User: Which surface of methionine--tRNA ligase does this nanobody cover?

Target: MESQQQQAAPAAQQPAAAPAPIPATITYDDFAKLALRVATIVEAAAIEKSKKLLRLQIDLGNNERRQILAGIKEHYAPEQLVGRQIVVIANLAPREVIKGETSYGMLLAAHDAATGKVILVAPSDVAGPGSKVS

Starting nanobody: QVQLQESGGGLVQPGGSLRLSCIASGRTSGISFMGWFRQVPGKERTFVSGILLAYDPTYYVNSVKGRFTISRDRAKNTVYLQMNSLKPEDTAVYYCAALPIGSPEIYWGQGTQVTVSS

Co-folded model of the target and the binder:
Amino acid sequence: MESQQQQAAPAAQQPAAAPAPIPATITYDDFAKLALRVATIVEAAAIEKSKKLLRLQIDLGNNERRQILAGIKEHYAPEQLVGRQIVVIANLAPREVIKGETSYGMLLAAHDAATGKVILVAPSDVAGPGSKVS
Amino acid sequence: QVQLQESGGGLVQPGGSLRLSCIASGRTSGISFMGWFRQVPGKERTFVSGILLAYDPTYYVNSVKGRFTISRDRAKNTVYLQMNSLKPEDTAVYYCAALPIGSPEIYWGQGTQVTVSS
């Protein structure tokens, strides 16, 4: 048989595609520009016309509350999110992600290639809202 | 791992008050947040009020601010919701919720009915 003449193919020699390469290096000064903070989610709502976006109200401490949008609707119901702590970049320029909806920051999430899950990045223990992350 | 027992629901006239209690037992040391959600038949549970346990900031949905007060007794692992100036639209099953650190699960109580009606 011709298929057997090509020698036995190595099993599982090519697993899932490798992750994207790490971009070029940055300096510490580049990293220091990021305002990474712990936030507590205090409201979460689906945006009706979006399959992917949730509207979140977050507490950044010191009486600072703000809105962010996050493309996690397919992974989290709103009731799962209220009270959860996350890590956000608080000094990302505001962006109108969808008509009429502006985001004033961005949460961090891990994208697990093996499972397809989006997993929120959070402190491993409770931290005060607004805690600096470095 | 955590069990939540609610009490304090009931029937009350508009303008009245109720105090809900939620006692947590079991592995309570790993809970970051406790609070109350409510559910009207046929609709999703919605957030009412909660407290971040280590730092005690409190949170309220706008429709209950000024009328509801959440508090806790650290020694008894108990969270309270004082509900004043109750309105017919506050009628719902109220669920205590507890959020464990490091898990996406939510621990729910059994629910307690609050009915605000003439």

Reply: It covers the target's strand residues Thr40, Val42, Asp59 and Gly83 to Gln85, helical Glu79 and Gln80, and loop residues Val82 and Asp125 to Pro129. Numbering is sequential along each chain, with no antibody scheme. All structures and binding effects here are computed, not measured.

User: What's the verdict on L52Q/E105G? In the binder, CDR2's Leu52 rests against target Gln85, Val126 and Pro129, and CDR3's Glu105 makes a backbone hydrogen bond with target Arg84.

Reply: Very unfavourable, with much weaker predicted binding. No reliable docking emerges. Glutamine may suit the greasy valine and proline poorly, and glycine may loosen CDR3.

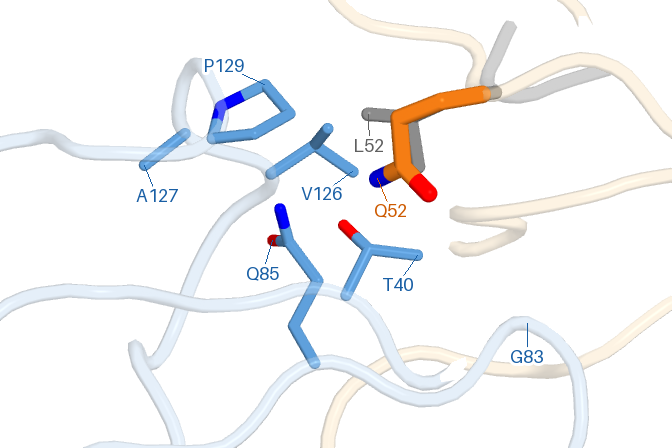
L52Q near target Gln85, Val126 and Pro129, with the old side chain gray, the new one orange and target residues blue. Only one of the repeated predictions is pictured each time, with dashes for its possible hydrogen bonds; the text counts only contacts that most of the models share.

User: Does I31R/I101T/I106N strengthen or weaken the complex? Binder Ile31 has no lasting contact, Ile101 touches target Asp125 and Val126, and Ile106 touches target Glu79 and Gln80.

Reply: Weakens it greatly in the prediction, leaving the placement uncertain. Three hydrophobic side chains turn polar together, so none can be singled out.

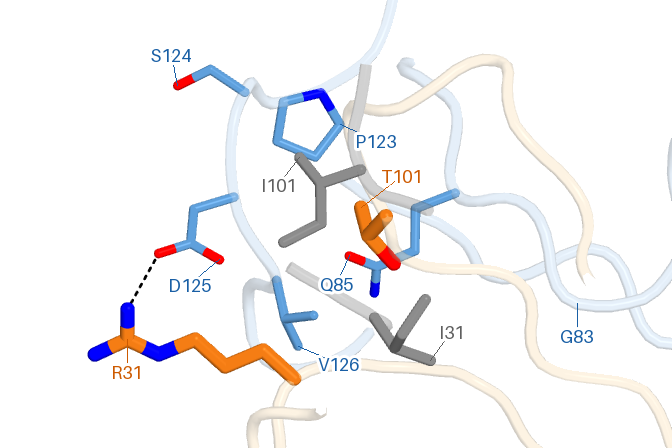
I101T and I31R, with target Gln85, Asp125 and Val126.

User: Is binding better after P100Q/S103V/I106R, or not? Binder Pro100 and Ser103 make backbone hydrogen bonds with target Arg84, while Ile106 lies against target Glu79 and Gln80.

Reply: Better, yes, as predicted, and this becomes the running best. Binder Arg106 hydrogen-bonds to the backbone of target Glu79, Gln80 and Val82, and binder Phe33 gains target Val82. Binder positions 100, 103 and 105 lose their bonds to target Arg84. Hydrogen bonding at the target's helix end may outweigh that loss.

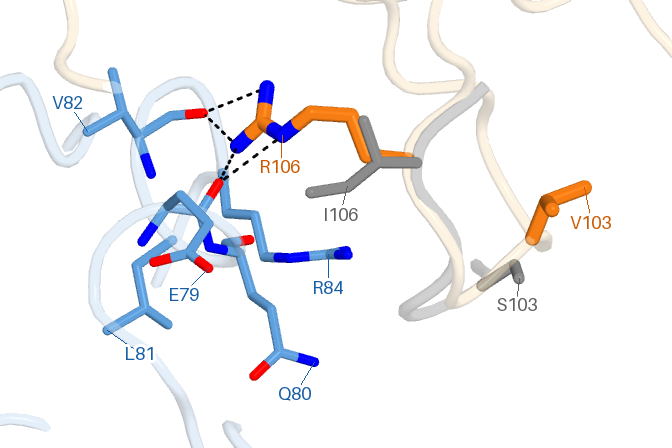
I106R and S103V, with target Glu79, Gln80, Val82 and Arg84.

User: What's the verdict on A54I/Y55F/Y59F? Binder Ala54 touches target Val126, and Tyr55 spans target Val126 to Gly128. Binder Tyr59 covers target Thr40, Val42 and Arg65 and hydrogen-bonds to target Asp59.

Reply: Strongly unfavourable in the model, with no dependable pose. Phenylalanine lacks the hydroxyl to bond with target Asp59, and isoleucine may crowd target Val126.

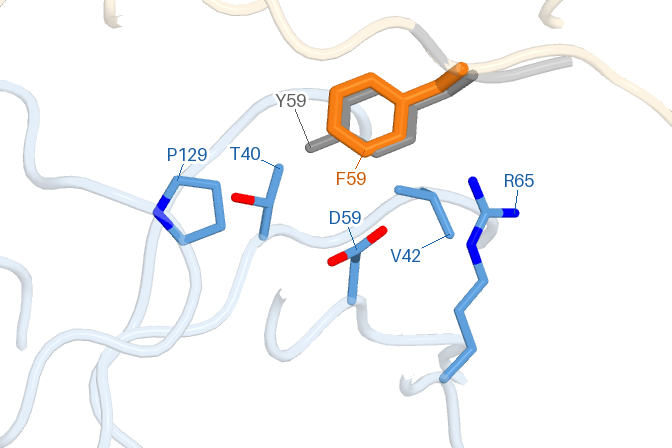
Y59F beside target Thr40, Val42, Asp59 and Arg65.

User: Does P57V/I101L strengthen or weaken the complex? Binder Pro57 grazes target Asp59 and Pro129, and Ile101 sits against target Asp125 and Val126.

Reply: Strengthens it, by prediction, giving a new running best. Binder Leu101 keeps both neighbours, and Val57 only brushes target Asp59. Binder Tyr55 gains a hydrogen bond to target Gly128's backbone, while binder Leu52 leaves target Gln85. These small shifts don't clearly explain the gain.

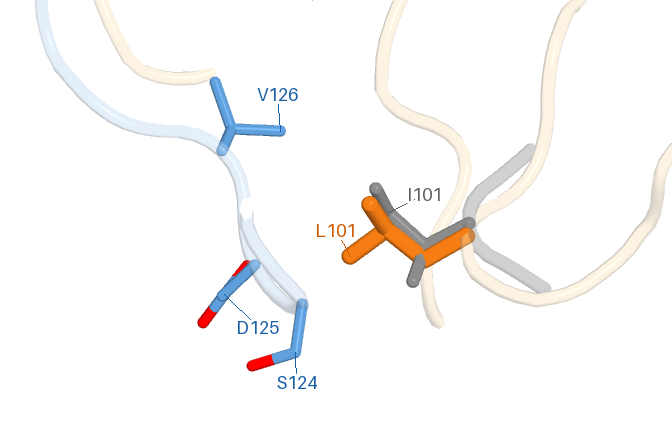
I101L beside target Ser124, Asp125 and Val126.

User: Is binding better after L52S/A54W/L101D, or not? All three original binder residues touch target Val126; Leu52 also reaches target Pro129, and Leu101 target Asp125.

Reply: Not. It's predicted to be far worse, with no settled arrangement. Serine offers less nonpolar surface, tryptophan may not fit, and aspartate could repel target Asp125.

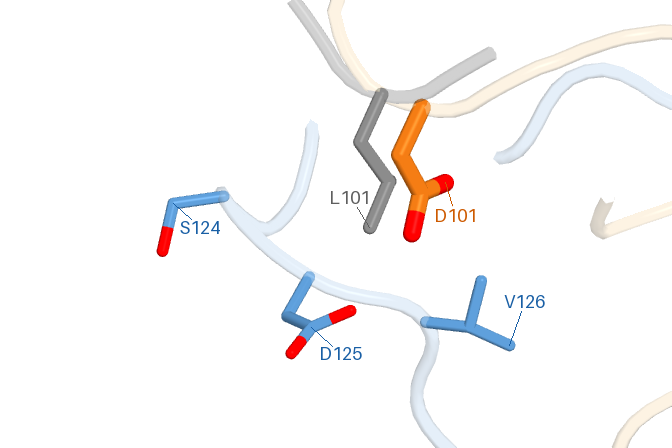
L101D near target Ser124, Asp125 and Val126.

User: What's the verdict on L99V/L101Y? In the binder's CDR3, Leu99 lies over target Gly83 and Arg84, and Leu101 over target Asp125 and Val126.

Reply: Unfavourable, with far weaker computed binding. Binder Tyr101 hydrogen-bonds to the target backbone from Pro123 to Asp125, but the shorter Val99 misses target Gly83. Binder Ala54 and Tyr55 lose target Val126, though binder Ser32 reaches it. The new bonds may come at the expense of CDR2's fit.

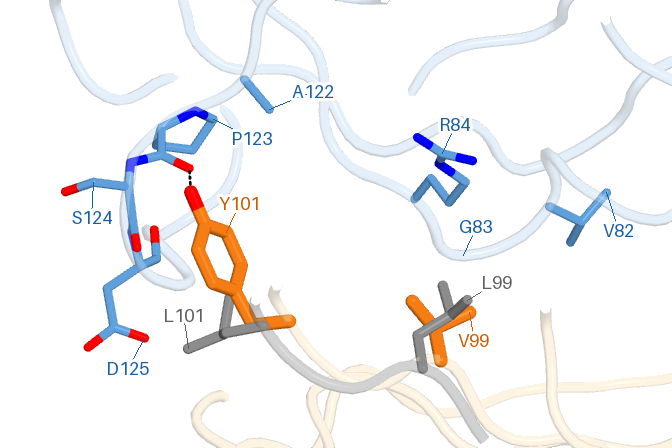
L101Y and L99V, with target Gly83, Arg84 and Pro123 to Asp125.

User: Does F33T/L99Q/R106N strengthen or weaken the complex? Binder Phe33, in CDR1, covers target Val82 and Gly83; Leu99 covers target Gly83 and Arg84; Arg106 bonds to the backbone of target Glu79 and Val82.

Reply: Weakens it sharply, the prediction says, and the docking is unresolved. Glycine has no side chain, so target Gly83 may need the broad nonpolar cover that threonine and glutamine lack.

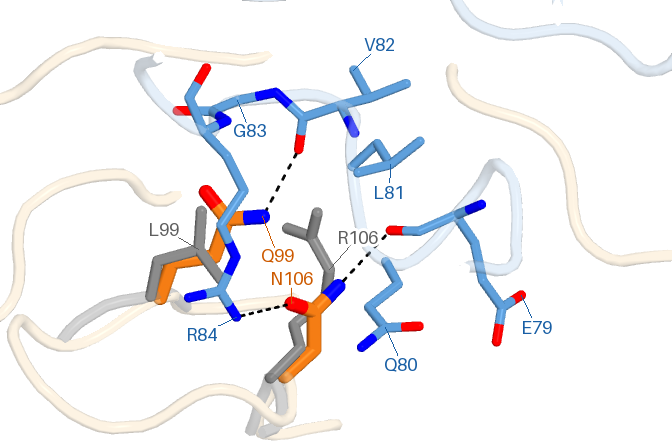
L99Q and R106N, with target Glu79 and Val82 to Arg84.

User: Is binding better after Y55F/L99I/P104E, or not? Binder Tyr55 lines target Val126 to Gly128, bonding to the glycine's backbone. Binder Leu99 touches target Gly83 and Arg84, and Pro104 makes a backbone hydrogen bond with that arginine.

Reply: Not. It's modelled as worse. Binder Phe55 and Ile99 keep their neighbours, but Tyr55's hydrogen bond goes. Binder Glu104 trades the backbone bond for a salt bridge with target Arg84, which may not repay the loss of proline's rigidity.

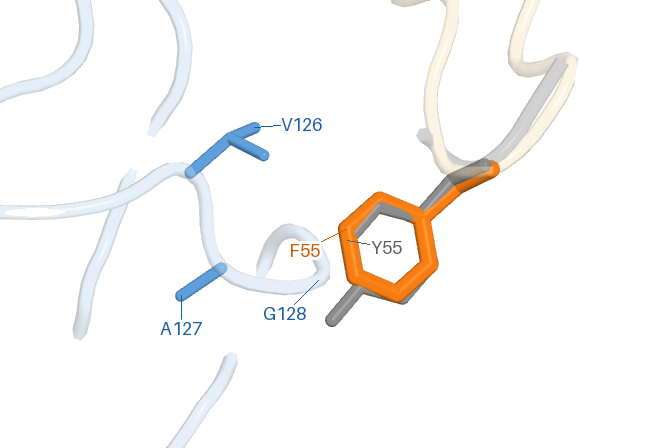
Y55F beside target Val126, Ala127 and Gly128.

User: What's the verdict on F33Y/L52E? Binder Phe33 meets target Val82 and Gly83, and Leu52 meets target Val126 and Pro129.

Reply: Very unfavourable for predicted binding. Binder Tyr33 keeps only target Gly83, and Glu52 only target Val126. Binder Leu101 loses that valine, and Tyr55 its hydrogen bond. A charge against this nonpolar patch is plausibly costly.

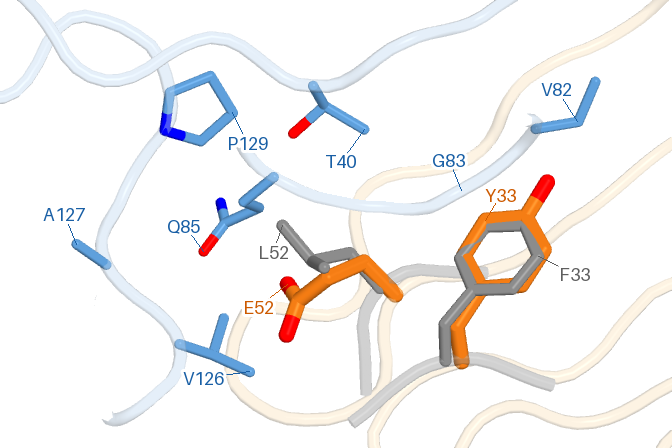
L52E and F33Y, with target Val82, Gly83, Val126 and Pro129.

User: Does F33Y/Y59H/V103I strengthen or weaken the complex? Binder Phe33 touches target Val82 and Gly83, Tyr59 touches target Thr40 and Val42 and bonds to target Asp59, and Val103 skims target Arg84.

Reply: Weakens it, as computed. Binder His59 preserves those tyrosine contacts, and Ile103 drifts free. Binder Tyr33 again misses target Val82, hinting that the added hydroxyl shifts the ring.

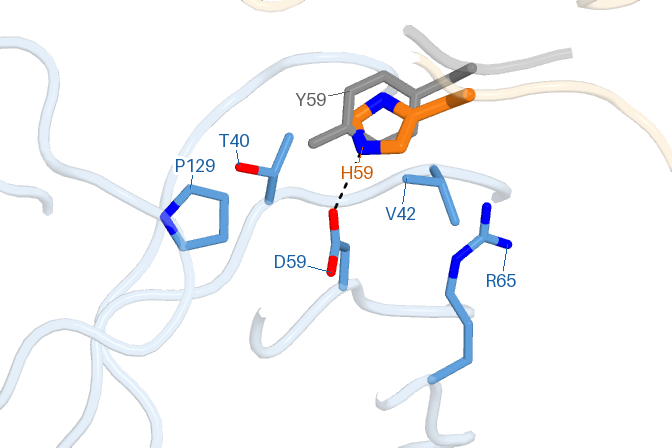
Y59H beside target Thr40, Val42 and Asp59.

User: Is binding better after F33H/E105W, or not? Binder Phe33 rests on target Val82 and Gly83, while Glu105 just brushes target Arg84.

Reply: Not. Expect much worse binding, as the model finds no convincing placement. Histidine is smaller and more polar than phenylalanine, though tryptophan's bulk could also be responsible.

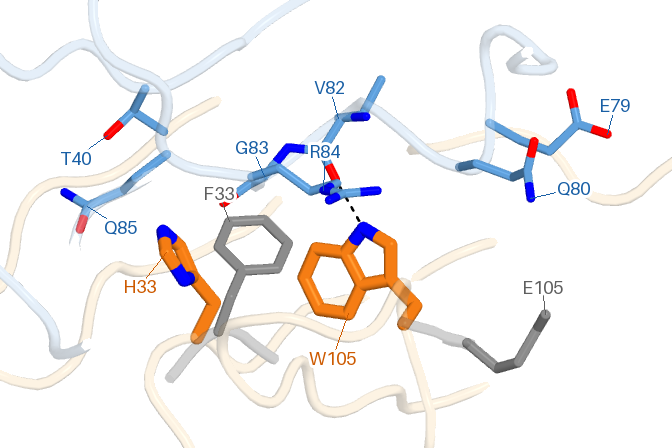
F33H and E105W, with target Gln80 and Val82 to Arg84.

User: What's the verdict on L99W/L101F/R106K? Binder Leu99 contacts target Gly83 and Arg84, Leu101 contacts target Asp125 and Val126, and Arg106 bonds to the backbone of target Glu79 and Val82.

Reply: Heavily unfavourable in the prediction, with the pose in doubt. Two large rings may crowd CDR3, and lysine keeps arginine's charge without its spread of hydrogen-bond donors.

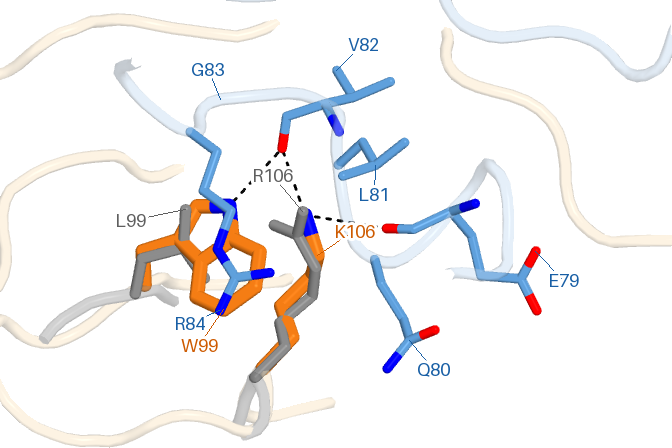
R106K and L99W, with target Glu79 and Val82 to Arg84.

User: Does F33H/A54M strengthen or weaken the complex? Binder Phe33 borders target Val82 and Gly83, and Ala54 borders target Val126.

Reply: Weakens it greatly in the model, without a trustworthy docking. Both His33 variants fare this way, as does every variant enlarging binder Ala54, so either swap is suspect.

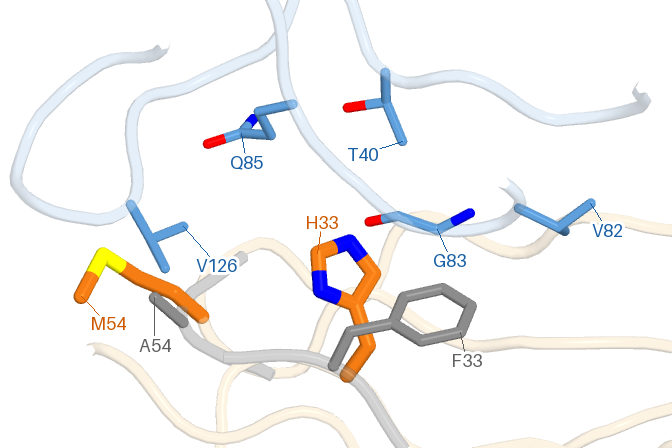
F33H and A54M, with target Val82, Gly83 and Val126.

User: Is binding better after L99H/L101F, or not? These binder leucines touch target Gly83 and Arg84, and target Asp125 and Val126, respectively.

Reply: Not. It's predicted to be worse. Binder Phe101 adds target Ser124 and Leu52 regains target Gln85, but His99 misses target Gly83. Leucine's shape may suit that spot better.

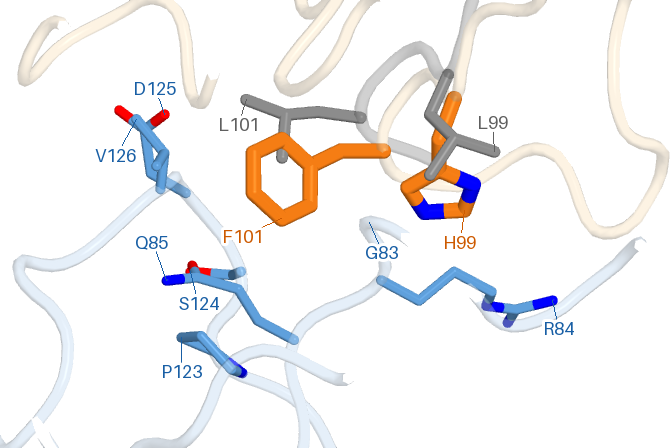
L101F and L99H, with target Gly83, Arg84 and Ser124 to Val126.

User: What's the verdict on L99V/V103F? Binder Leu99 spans target Gly83 and Arg84, and Val103 grazes the arginine.

Reply: Unfavourable, with weaker modelled binding. Binder Phe103 still only grazes it, and Val99 again falls short of target Gly83. Binder Ala54 and Leu101 lose target Val126, suggesting the disturbance spreads to neighbouring contacts.

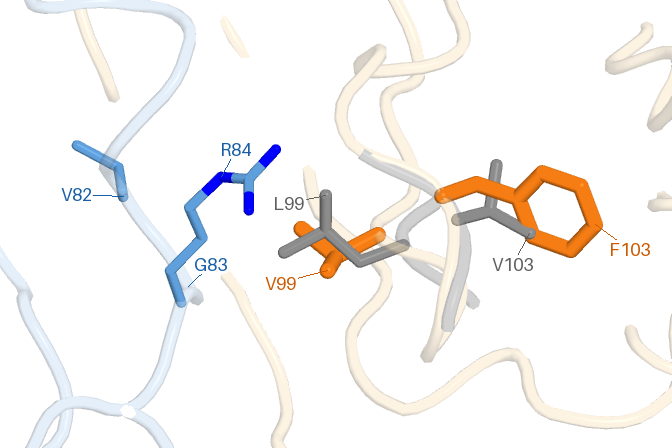
L99V and V103F, with target Val82, Gly83 and Arg84.

User: Does Y55I/E105D/R106N strengthen or weaken the complex? Binder Tyr55 lines target Val126 to Gly128 with a hydrogen bond, Glu105 brushes target Arg84, and Arg106 bonds to the backbone of target Glu79 and Val82.

Reply: Strengthens it, by prediction, making this the running best. Binder Asp105 hydrogen-bonds to target Gln80, Asn106 retains the Glu79 bond, and Tyr59 adds one to target Thr40. Binder Ile55 touches only target Val126, which binder Leu101 leaves. Short polar side chains may suit the helix, compensating for thinner packing. Asn106 also appears in two losing variants, so its effect seems to depend on its company.

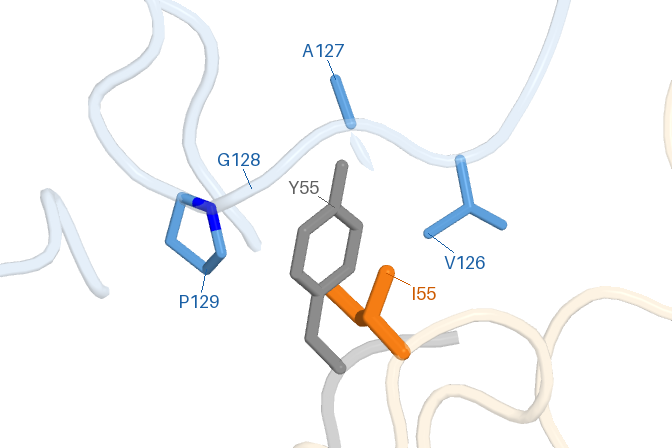
Y55I beside target Val126 to Pro129.

User: Is binding better after L101T/V103D, or not? Binder Leu101 now touches target Asp125, and Val103 skims target Arg84.

Reply: Not. It's computed to be far worse. Binder Thr101 shifts to target Ser124, and Asp103 makes a backbone hydrogen bond with target Arg84 but no salt bridge. Both Thr101 variants fare poorly, suggesting a preference for a longer aliphatic side chain.

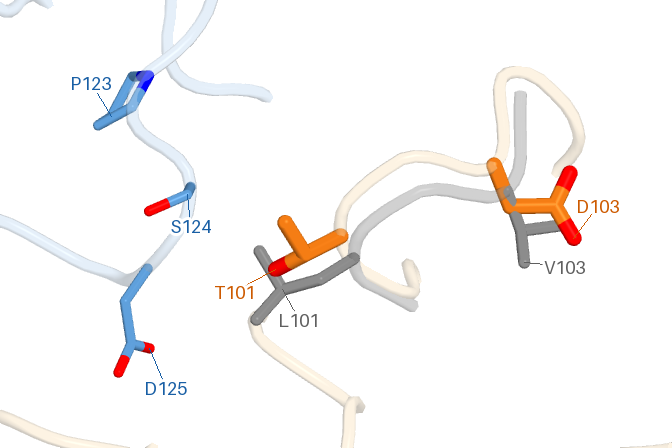
L101T and V103D, with target Pro123, Ser124 and Asp125.

User: Which design is best overall?

Reply: The one carrying Y55I/P57V/P100Q/I101L/S103V/E105D/I106N relative to the start. Its predicted binding is far better, with moderate confidence in the interface.

Final nanobody: QVQLQESGGGLVQPGGSLRLSCIASGRTSGISFMGWFRQVPGKERTFVSGILLAIDVTYYVNSVKGRFTISRDRAKNTVYLQMNSLKPEDTAVYYCAALQLGVPDNYWGQGTQVTVSS

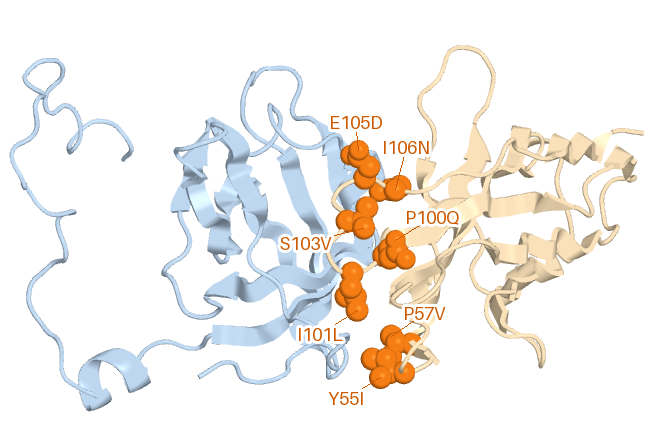
The whole final complex, with the target pale blue, the binder pale orange and side chains that differ from the start as orange spheres.

User: What does this target want from a binder?

Reply: The predictions favour nonpolar cover in the middle: binder Phe33 and Leu99 over target Gly83, framework Phe37 and Phe47 against target Val82, and Leu52, a small Ala54 and Ile55 around target Val126. Binder Leu101 sits beside target Asp125.

Around that, they favour polar partners. Binder Tyr59 bonds to target Thr40 and Asp59, Pro104 makes a backbone bond with target Arg84, and Asp105 and Asn106 engage target Gln80 and Glu79. Binder Trp108 also rests against that glutamate, and binder Arg45 forms a salt bridge with it.

They discourage replacing binder Phe33 or Leu99, polarity at 52, bulk at 54, and polar or aromatic side chains at 101. Since every variant combines swaps, these preferences are inferences, and an added hydrogen bond or salt bridge does not guarantee better predicted binding.